# Side-chain swaps in a minibinder against a RelE/ParE family toxin

The target was a type II toxin-antitoxin system RelE/ParE family toxin from Bacillaceae.

Target sequence: MKVEWTETASNKLSEIKSELYSEQETAEYKVQLILEIEKTILQTGCLFPSRNYKNRNYVKVKPNIISYKYYPNKEIYLIVAFQHQRQNKRY

Starting binder sequence: NEEISDEEFKEIKKTILKLAKEVRELIKEIKKGPKKHHKSKLGKRLKRIRKLIRKLKKLLKNVNVPQFKMYMELLSEMFKSAEKRWKAIA

The predicted pose of the binder on its target:
Amino acid sequence: MKVEWTETASNKLSEIKSELYSEQETAEYKVQLILEIEKTILQTGCLFPSRNYKNRNYVKVKPNIISYKYYPNKEIYLIVAFQHQRQNKRY
Amino acid sequence: NEEISDEEFKEIKKTILKLAKEVRELIKEIKKGPKKHHKSKLGKRLKRIRKLIRKLKKLLKNVNVPQFKMYMELLSEMFKSAEKRWKAIA
């Protein structure tokens, strides 16, 4: 199984900024976050499907909720979005 | 990404993860300060990082995968920051 990212999801992660931390500290955080997201998706699979959307699965990697699709033909999980947990009312 | 074999995808990702580890260790070594870090150990690590960057550029020559572009941008930012700090204490 492989974890892939859409361009939209990749761009959203890259745009994360902090007023409290330097750019290098933020980059280190982003690398750690990516690794944790991909590990969590690989461990979780399709156990938590969306009630509202077909082929949509969710995991939580604090403070984010990560949306991904499963494509069995290619054996991939495709991350399509993530959003801050306080904003997410419709997963 | 449809034109990348499973083996190519795995090799690229493995190389990216190894590079991330080496850059994190470089940053840790630089943070120890000039009196506590070893110049020969740092030089060997810089050689490994440059070798990994060359390997990755070859692997990505004809590859347009957003995930790998994202990793490259983040790692480049981390490495530039580490180099700038190294120059300031060397």
């Amino acid at each position: 199984m492989k974890v892939e990212w859409t361009e939209t999801a990749s761009n959203k992660l890259s745009e994360i900024k902090s007023e409290l931390y330097s750019e290098q500290e933020t980059a280190e955080y982003k690398v750690q976050l990516i690794l944790e997201i991909e590990k969590t998706i690989l461990q979780t699979g399709c156990l938590f499907p969306s009630r509202n959307y077909k082929n949509r699965n969710y995991v939580k990697v604090k403070p984010n909720i990560i949306s991904y699709k499963y494509y069995p033909n290619k054996e991939i999980y495709l991350i399509v979005a993530f959003q801050h947990q306080r904003q997410n009312k419709r997963y | 990404n449809e034109e990348i074999s499973d083996e190519e995808f795995k090799e690229i990702k493995k190389t990216i993860l190894k590079l991330a580890k080496e850059v994190r260790e470089l940053i840790k070594e630089i943070k120890k300060g000039p009196k506590k870090h070893h110049k020969s150990k740092l030089g060997k690590r810089l050689k490994r990082i440059r070798k990994l960057i060359r390997k990755l550029k070859k692997l990505l020559k004809n590859v347009n995968v957003p995930q790998f572009k994202m990793y490259m941008e983040l790692l480049s930012e981390m490495f530039k920051s580490a180099e700038k700090r190294w120059k300031a204490i060397a």

Every structure and effect reported here was computed, not measured.

## 1. R24F, P66N and Q67R

Swapping R24F in the binder's first helix and P66N and Q67R in its third gave a poorer predicted binder. Neither this variant nor the starting sequence could be placed reliably on the target, so contacts could not explain the difference. The starting sequence remained the working design.

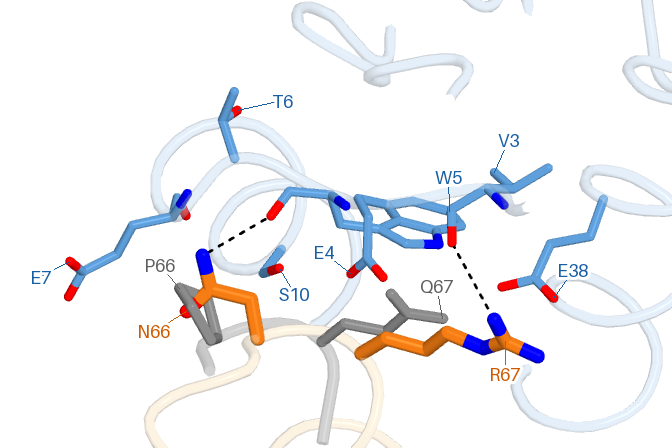
Q67R and P66N near the target's Val3 to Glu7, Ser10 and Glu38, with old side chains gray, new ones orange and target residues blue. These views use one predicted model apiece and draw its polar contacts as dashes; the text counts only contacts that most of the models share.

## 2. F9Y, P66R and M70F

The combination of F9Y in helix 1 with P66R and M70F in helix 3 was computed to be unfavorable. The binder's position again stayed uncertain, leaving no structural explanation, and the swaps were dropped.

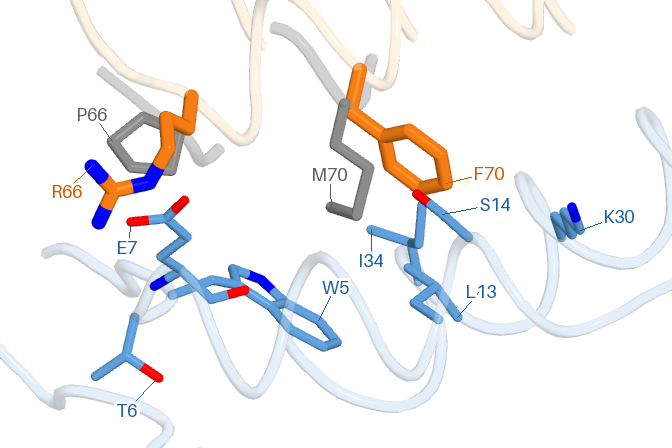
M70F and P66R with the target's Trp5, Glu7, Leu13 and Ile34.

## 3. A20I

With A20I in helix 1, predicted affinity increased. The binder now adopted a defined position, with Ile20 resting against the target's Val31. The larger, branched side chain probably reached a hydrophobic surface that alanine's methyl group could not. This variant became the working design.

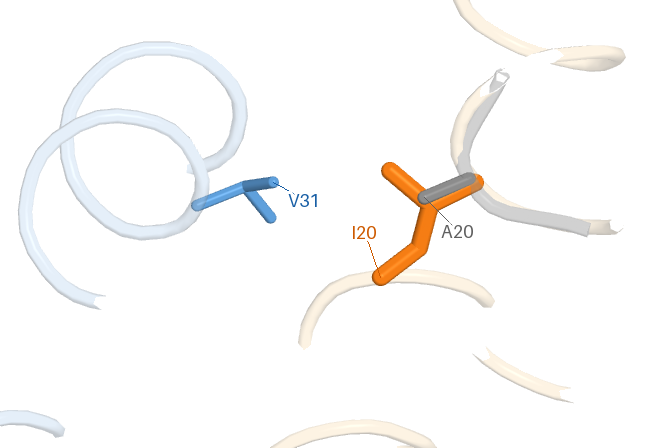
A20I beside the target's Val31.

## 4. K13R, K14A and L56V

Together, K13R and K14A in helix 1 and L56V in helix 2 were predicted to be helpful. Arg13 kept the salt bridge that lysine had made with the target's Glu38, while positions 14 and 56 had no persistent target contact before or after. The binder's Leu17 gained packing on the target's Leu35, and its Ile27 left the target's Glu28.

Arginine's broad guanidinium group may pair better with a carboxylate, but no swap was tested alone. All three were carried forward.

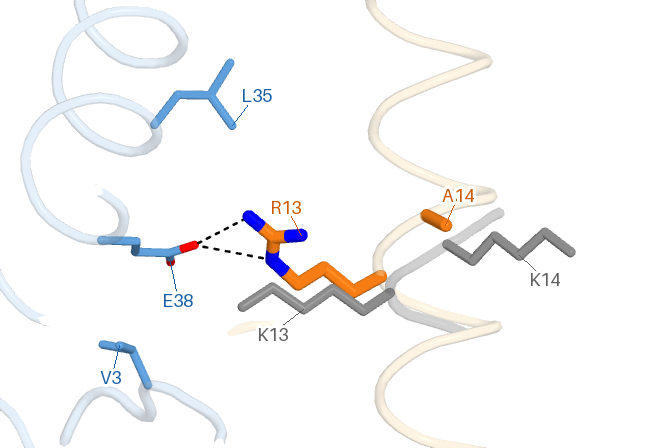
K13R and K14A with the target's Val3, Leu35 and Glu38.

## 5. K31F, L74I and R85N

Predicted affinity decreased sharply with K31F in helix 1 plus L74I and R85N in helix 3. Leu74 had lain against the target's Ala27, Lys30 and Val31, whereas Ile74 retained only Lys30. Positions 31 and 85 lost their marginal contact with the target's Gln24, and the binder's Leu17 and Glu77 came away from the target's Leu35 and Glu23.

New contacts with the target's Glu4 and Ser14 did not compensate. Isoleucine branches close to the backbone and may have fitted this helical surface poorly, although its effect was not isolated. The working design was unchanged.

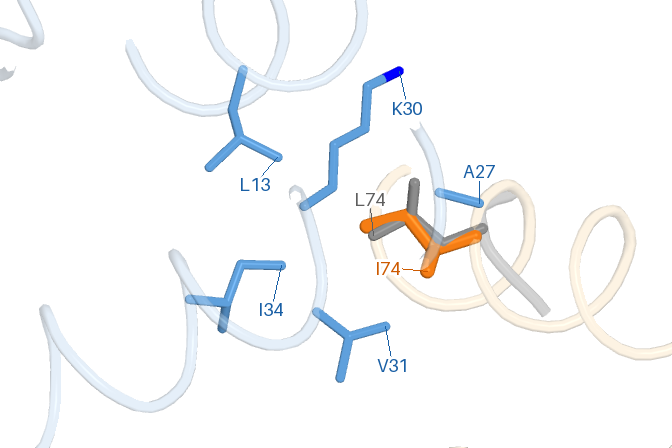
L74I with the target's Ala27, Lys30, Val31 and Ile34.

## 6. E73L

The helix 3 swap E73L was predicted to be harmless but brought no gain. Glu73 had only grazed the target's Ser14, and leucine made no lasting contact, suggesting that the glutamate contributed little directly. The swap was not retained.

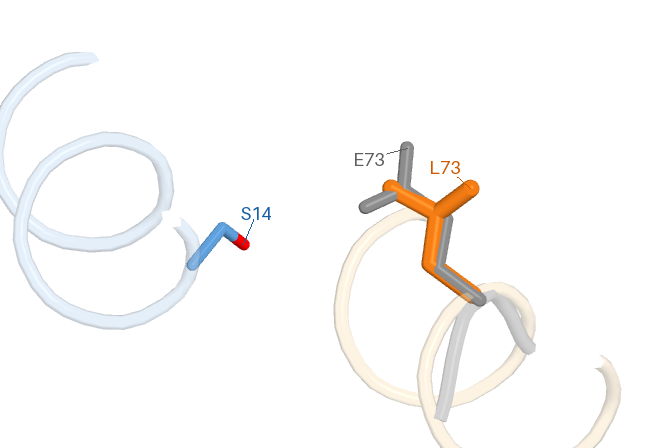
E73L near the target's Ser14.

## 7. R24Y and Q67F

Pairing R24Y in helix 1 with Q67F in helix 3 produced a much poorer predicted binder, whose placement was no longer reliable. Arg24 had rested on the target's Glu28. Gln67 had packed on the target's Trp5 and hydrogen-bonded to its Val3 backbone and to Glu38.

Phenylalanine's ring cannot supply those bonds and may have been too bulky, while tyrosine removed a positive charge beside an acidic residue. Either could have contributed, and both swaps were discarded.

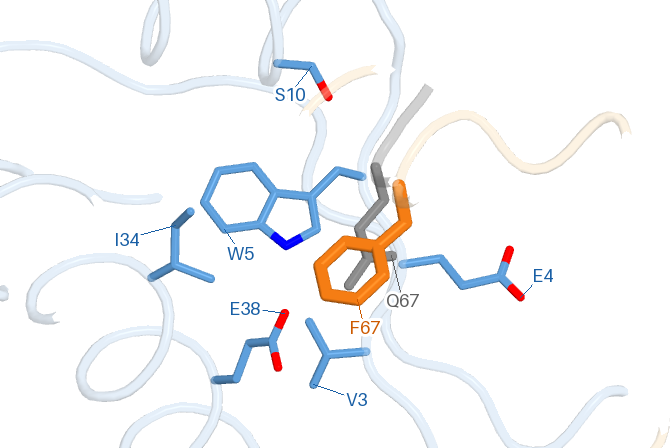
Q67F with the target's Val3, Trp5, Ile34 and Glu38.

## 8. E73V

E73V in helix 3 was computed to be unfavorable. The faint contact with the target's Ser14 disappeared, as did the packing of the binder's Glu77 on the target's Glu23. Since leucine had been tolerated here, losing the charge was an unlikely cause. Valine's lower helix propensity may instead have disturbed the next turn. Glu73 was kept.

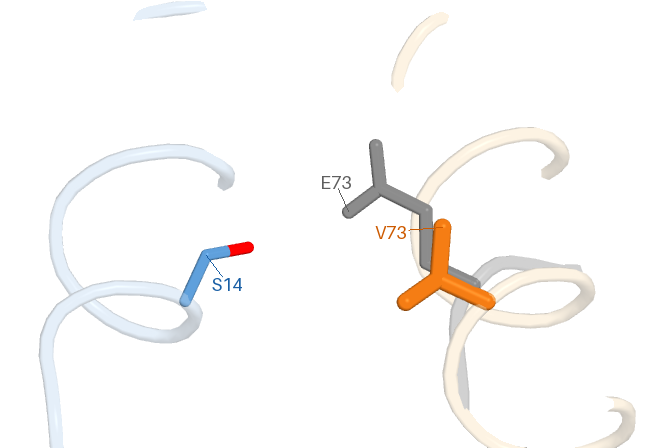
E73V near the target's Ser14.

## 9. F9E, I20V and P66R

A variant carrying F9E and I20V in helix 1 and P66R in helix 3 showed a large decrease in predicted affinity and lost its defined position. In the working design, Phe9 lay on the target's Lys2 and Glu4, Ile20 on its Val31, and Pro66 on its Glu7.

Glutamate replaced a flat ring with a negative charge near the target's Glu4, and valine shortened the side chain reaching Val31. Both were plausible liabilities, but they could not be separated from P66R. None was adopted.

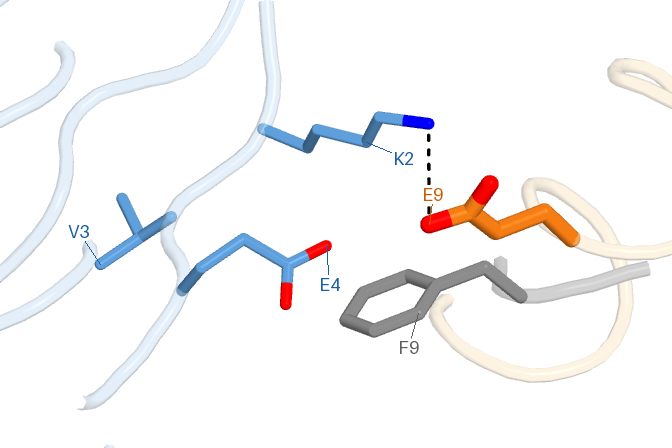
F9E with the target's Lys2, Val3 and Glu4.

## 10. M70I, E73K and R85H

The helix 3 swaps M70I, E73K and R85H were jointly predicted to be harmful. Met70 had spanned the target's Trp5, Ser10, Leu13 and Ile34, but Ile70 reached only Leu13. Lys73 still brushed the target's Ser14, and His85 made no stable contact.

The binder's Pro66 gained the target's Thr6, while its Gln67 lost the bond to the target's Val3 backbone and its Glu77 left the target's Ala27. Methionine's long, flexible chain probably suited this largely nonpolar patch better, though it was not varied alone. The working design stood.

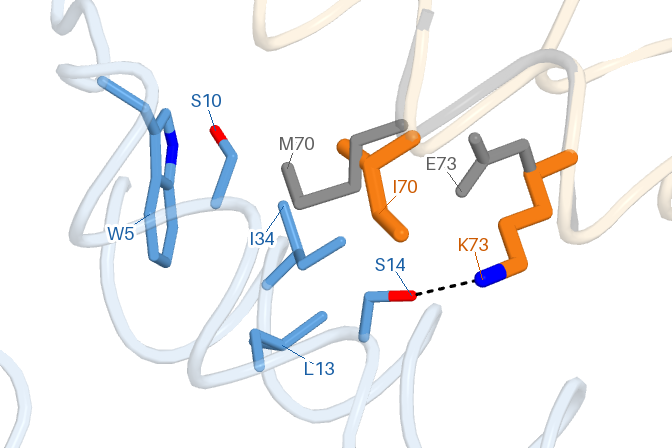
M70I and E73K with the target's Trp5, Ser10, Leu13, Ser14 and Ile34.

## 11. N1W and M78Y

Combining N1W at the binder's flexible N terminus with M78Y in helix 3 was computed to be strongly unfavorable. Position 1 stayed clear of the target. Met78 had touched the target's Ala27 and Glu28, whereas Tyr78 lay on Glu28 and Val31.

New contacts formed along the target's Lys2 to Glu4, but the binder's Asp6 lost its salt bridge to Lys2. The binder's Leu17 and Leu74 also left the target's Leu35 and Ala27. These scattered changes suggested that the bulky ring had shifted the binder, although N1W could not be excluded. Both swaps were dropped.

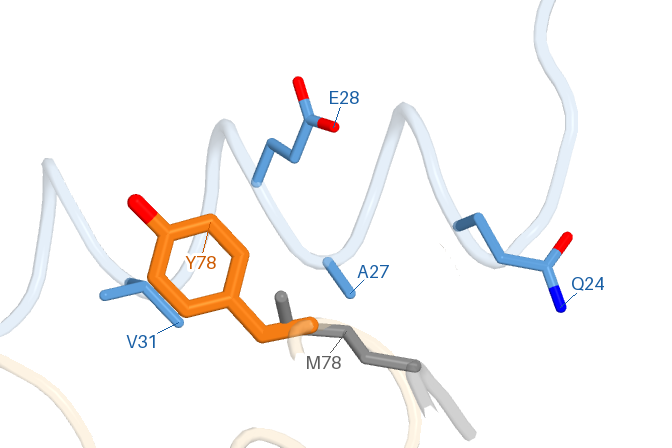
M78Y with the target's Gln24, Ala27, Glu28 and Val31.

## 12. Q67T

Q67T in helix 3 yielded a better predicted binder. Threonine gave up glutamine's hydrogen bonds to the target's Val3 backbone and Glu38, but bonded to the backbone of the target's Trp5 and kept packing on that residue. The binder's Pro66 also gained contact with the target's Thr6.

A short polar side chain may have let the helix sit closer to this strand while still pairing with its backbone. The variant became the working design.

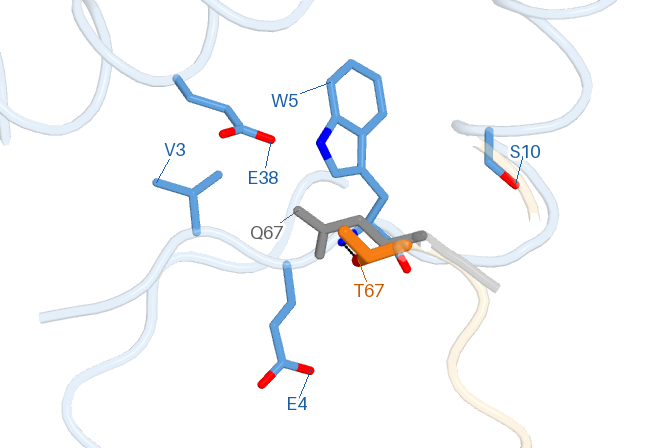
Q67T with the target's Val3, Trp5 and Glu38.

## 13. P66Q and E77V

Predicted affinity increased when P66Q and E77V were introduced together in helix 3. Pro66 had touched the target's Thr6 and Glu7, whereas Gln66 lay along its Trp5, Glu7 and Ser10 and hydrogen-bonded to Ser10. Val77 preserved glutamate's packing on the target's Glu23 and Ala27 without placing a negative charge beside Glu23.

The new bond and the relieved repulsion may both have helped, even though the binder's Asp6 now sat near the target's similarly charged Glu75. Both swaps entered the working design.

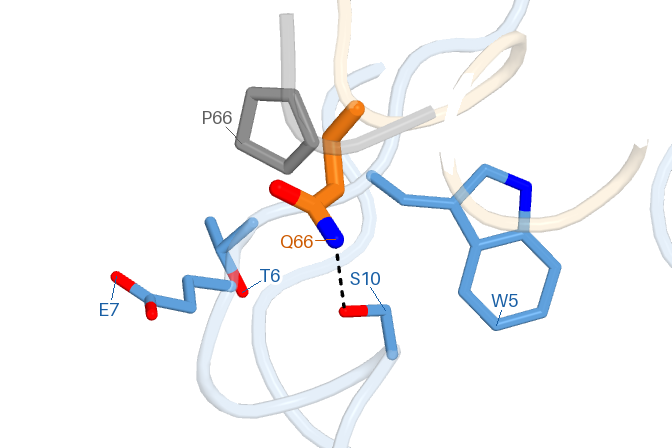
P66Q with the target's Trp5, Thr6, Glu7 and Ser10.

## 14. F9M

On its own, F9M in helix 1 was predicted to be very harmful. Methionine touched the target's Lys2 just as phenylalanine had, so the local contact did not explain the loss. Elsewhere, the binder's Leu17 and Arg24 left the target's Leu35 and Glu28, while its Tyr71, Met78 and Ser81 gained contacts with the target's Leu35, Ala27 and Gln24.

The rigid ring may have helped hold helix 1 in position. Phe9 was retained.

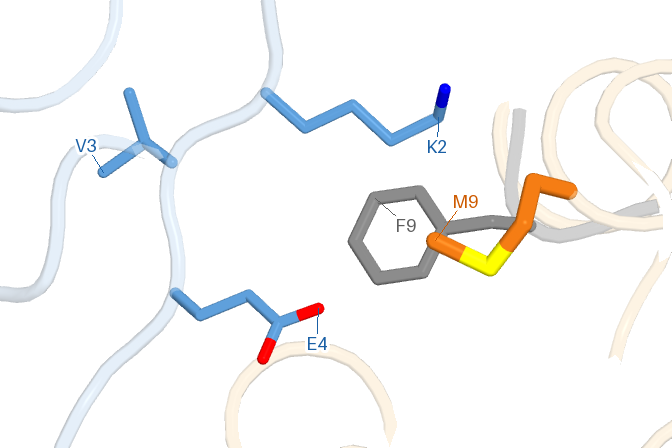
F9M with the target's Lys2, Val3 and Glu4.

## 15. K31S and S81A

With K31S in helix 1 and S81A in helix 3, predicted affinity was essentially unchanged. Ser31 lost lysine's glancing contact with the target's Gln24, and Ala81 packed on Gln24 as serine had. Neither the lysine's charge nor the serine's hydroxyl appeared essential. The swaps were not carried forward.

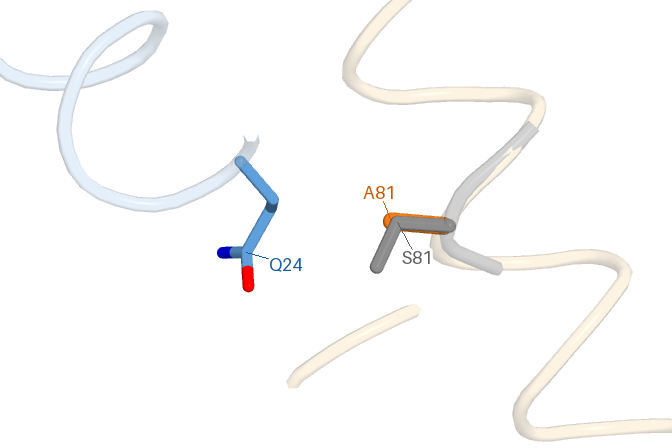
S81A beside the target's Gln24.

## 16. L74N

L74N in helix 3 was computed to be about neutral. Asparagine covered the same target residues as leucine: Ala27, Lys30 and Val31. The binder gained hydrogen bonds from Arg24 and Thr67 to the target's Gln32 and Glu38, but lost some packing, including that of Leu17 on the target's Leu35.

Asparagine branches at the same point as leucine, unlike isoleucine, so shape may have mattered more here than hydrophobicity. Leu74 stayed in the working design.

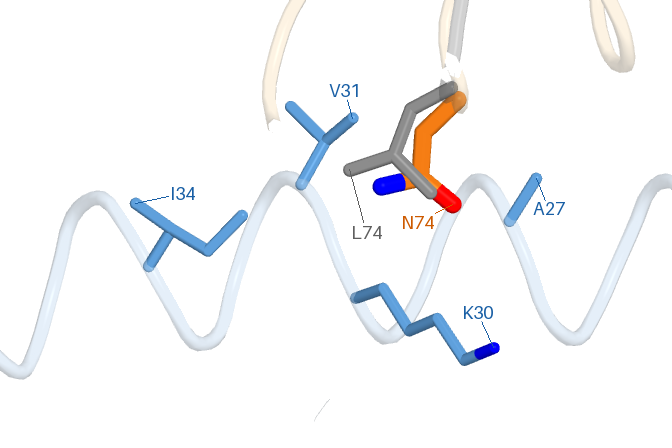
L74N with the target's Ala27, Lys30, Val31 and Ile34.

## The resulting design and what the predictions favored

The best design was variant 13, which carried K13R, K14A, A20I, L56V, P66Q, Q67T and E77V. It was a far better predicted binder than the starting sequence and had a confidently modelled interface.

Final binder sequence: NEEISDEEFKEIRATILKLIKEVRELIKEIKKGPKKHHKSKLGKRLKRIRKLIRKVKKLLKNVNVQTFKMYMELLSVMFKSAEKRWKAIA

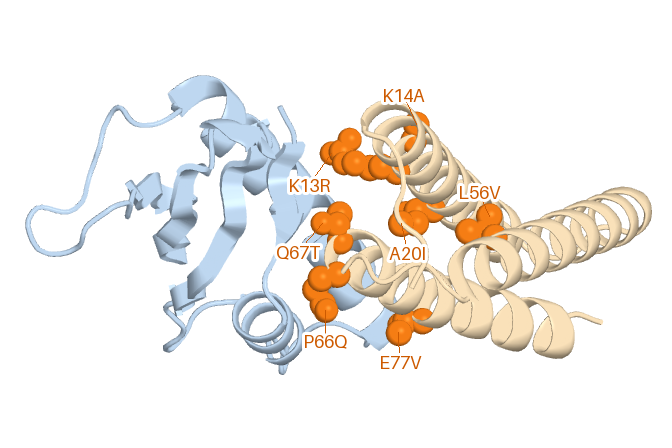
The whole final complex, with the target pale blue, the binder pale orange and side chains that differ from the start as orange spheres.

The predictions favored laying helices 1 and 3 across the target's helical face from Glu23 to Glu38 and its N-terminal segment. On helix 1, the clearest preferences were a large aliphatic residue at position 20 against the target's Val31 and phenylalanine at position 9 beside its Lys2. The binder's Leu17 added nonpolar packing on the target's Leu35, while Arg13 and Asp6 complemented the charges of the target's Glu38 and Lys2.

On helix 3, they favored a small polar residue at position 67 near the target's Trp5. Evidence from combined swaps also supported glutamine at 66 bonding to the target's Ser10, flexible methionines at 70 and 78, and an uncharged residue at 77 beside the target's Glu23. Position 74 accepted leucine or the similarly shaped asparagine, and the binder's Tyr71, never varied, packed on the target's Ile34 and bonded to its Glu38.

The predictions argued against methionine at binder position 9 and valine at 73. Aromatic rings at 24, 67, 70 or 78, isoleucine at 70 or 74, and arginine at 66 or 67 also appeared best avoided, although each was tested only alongside other swaps.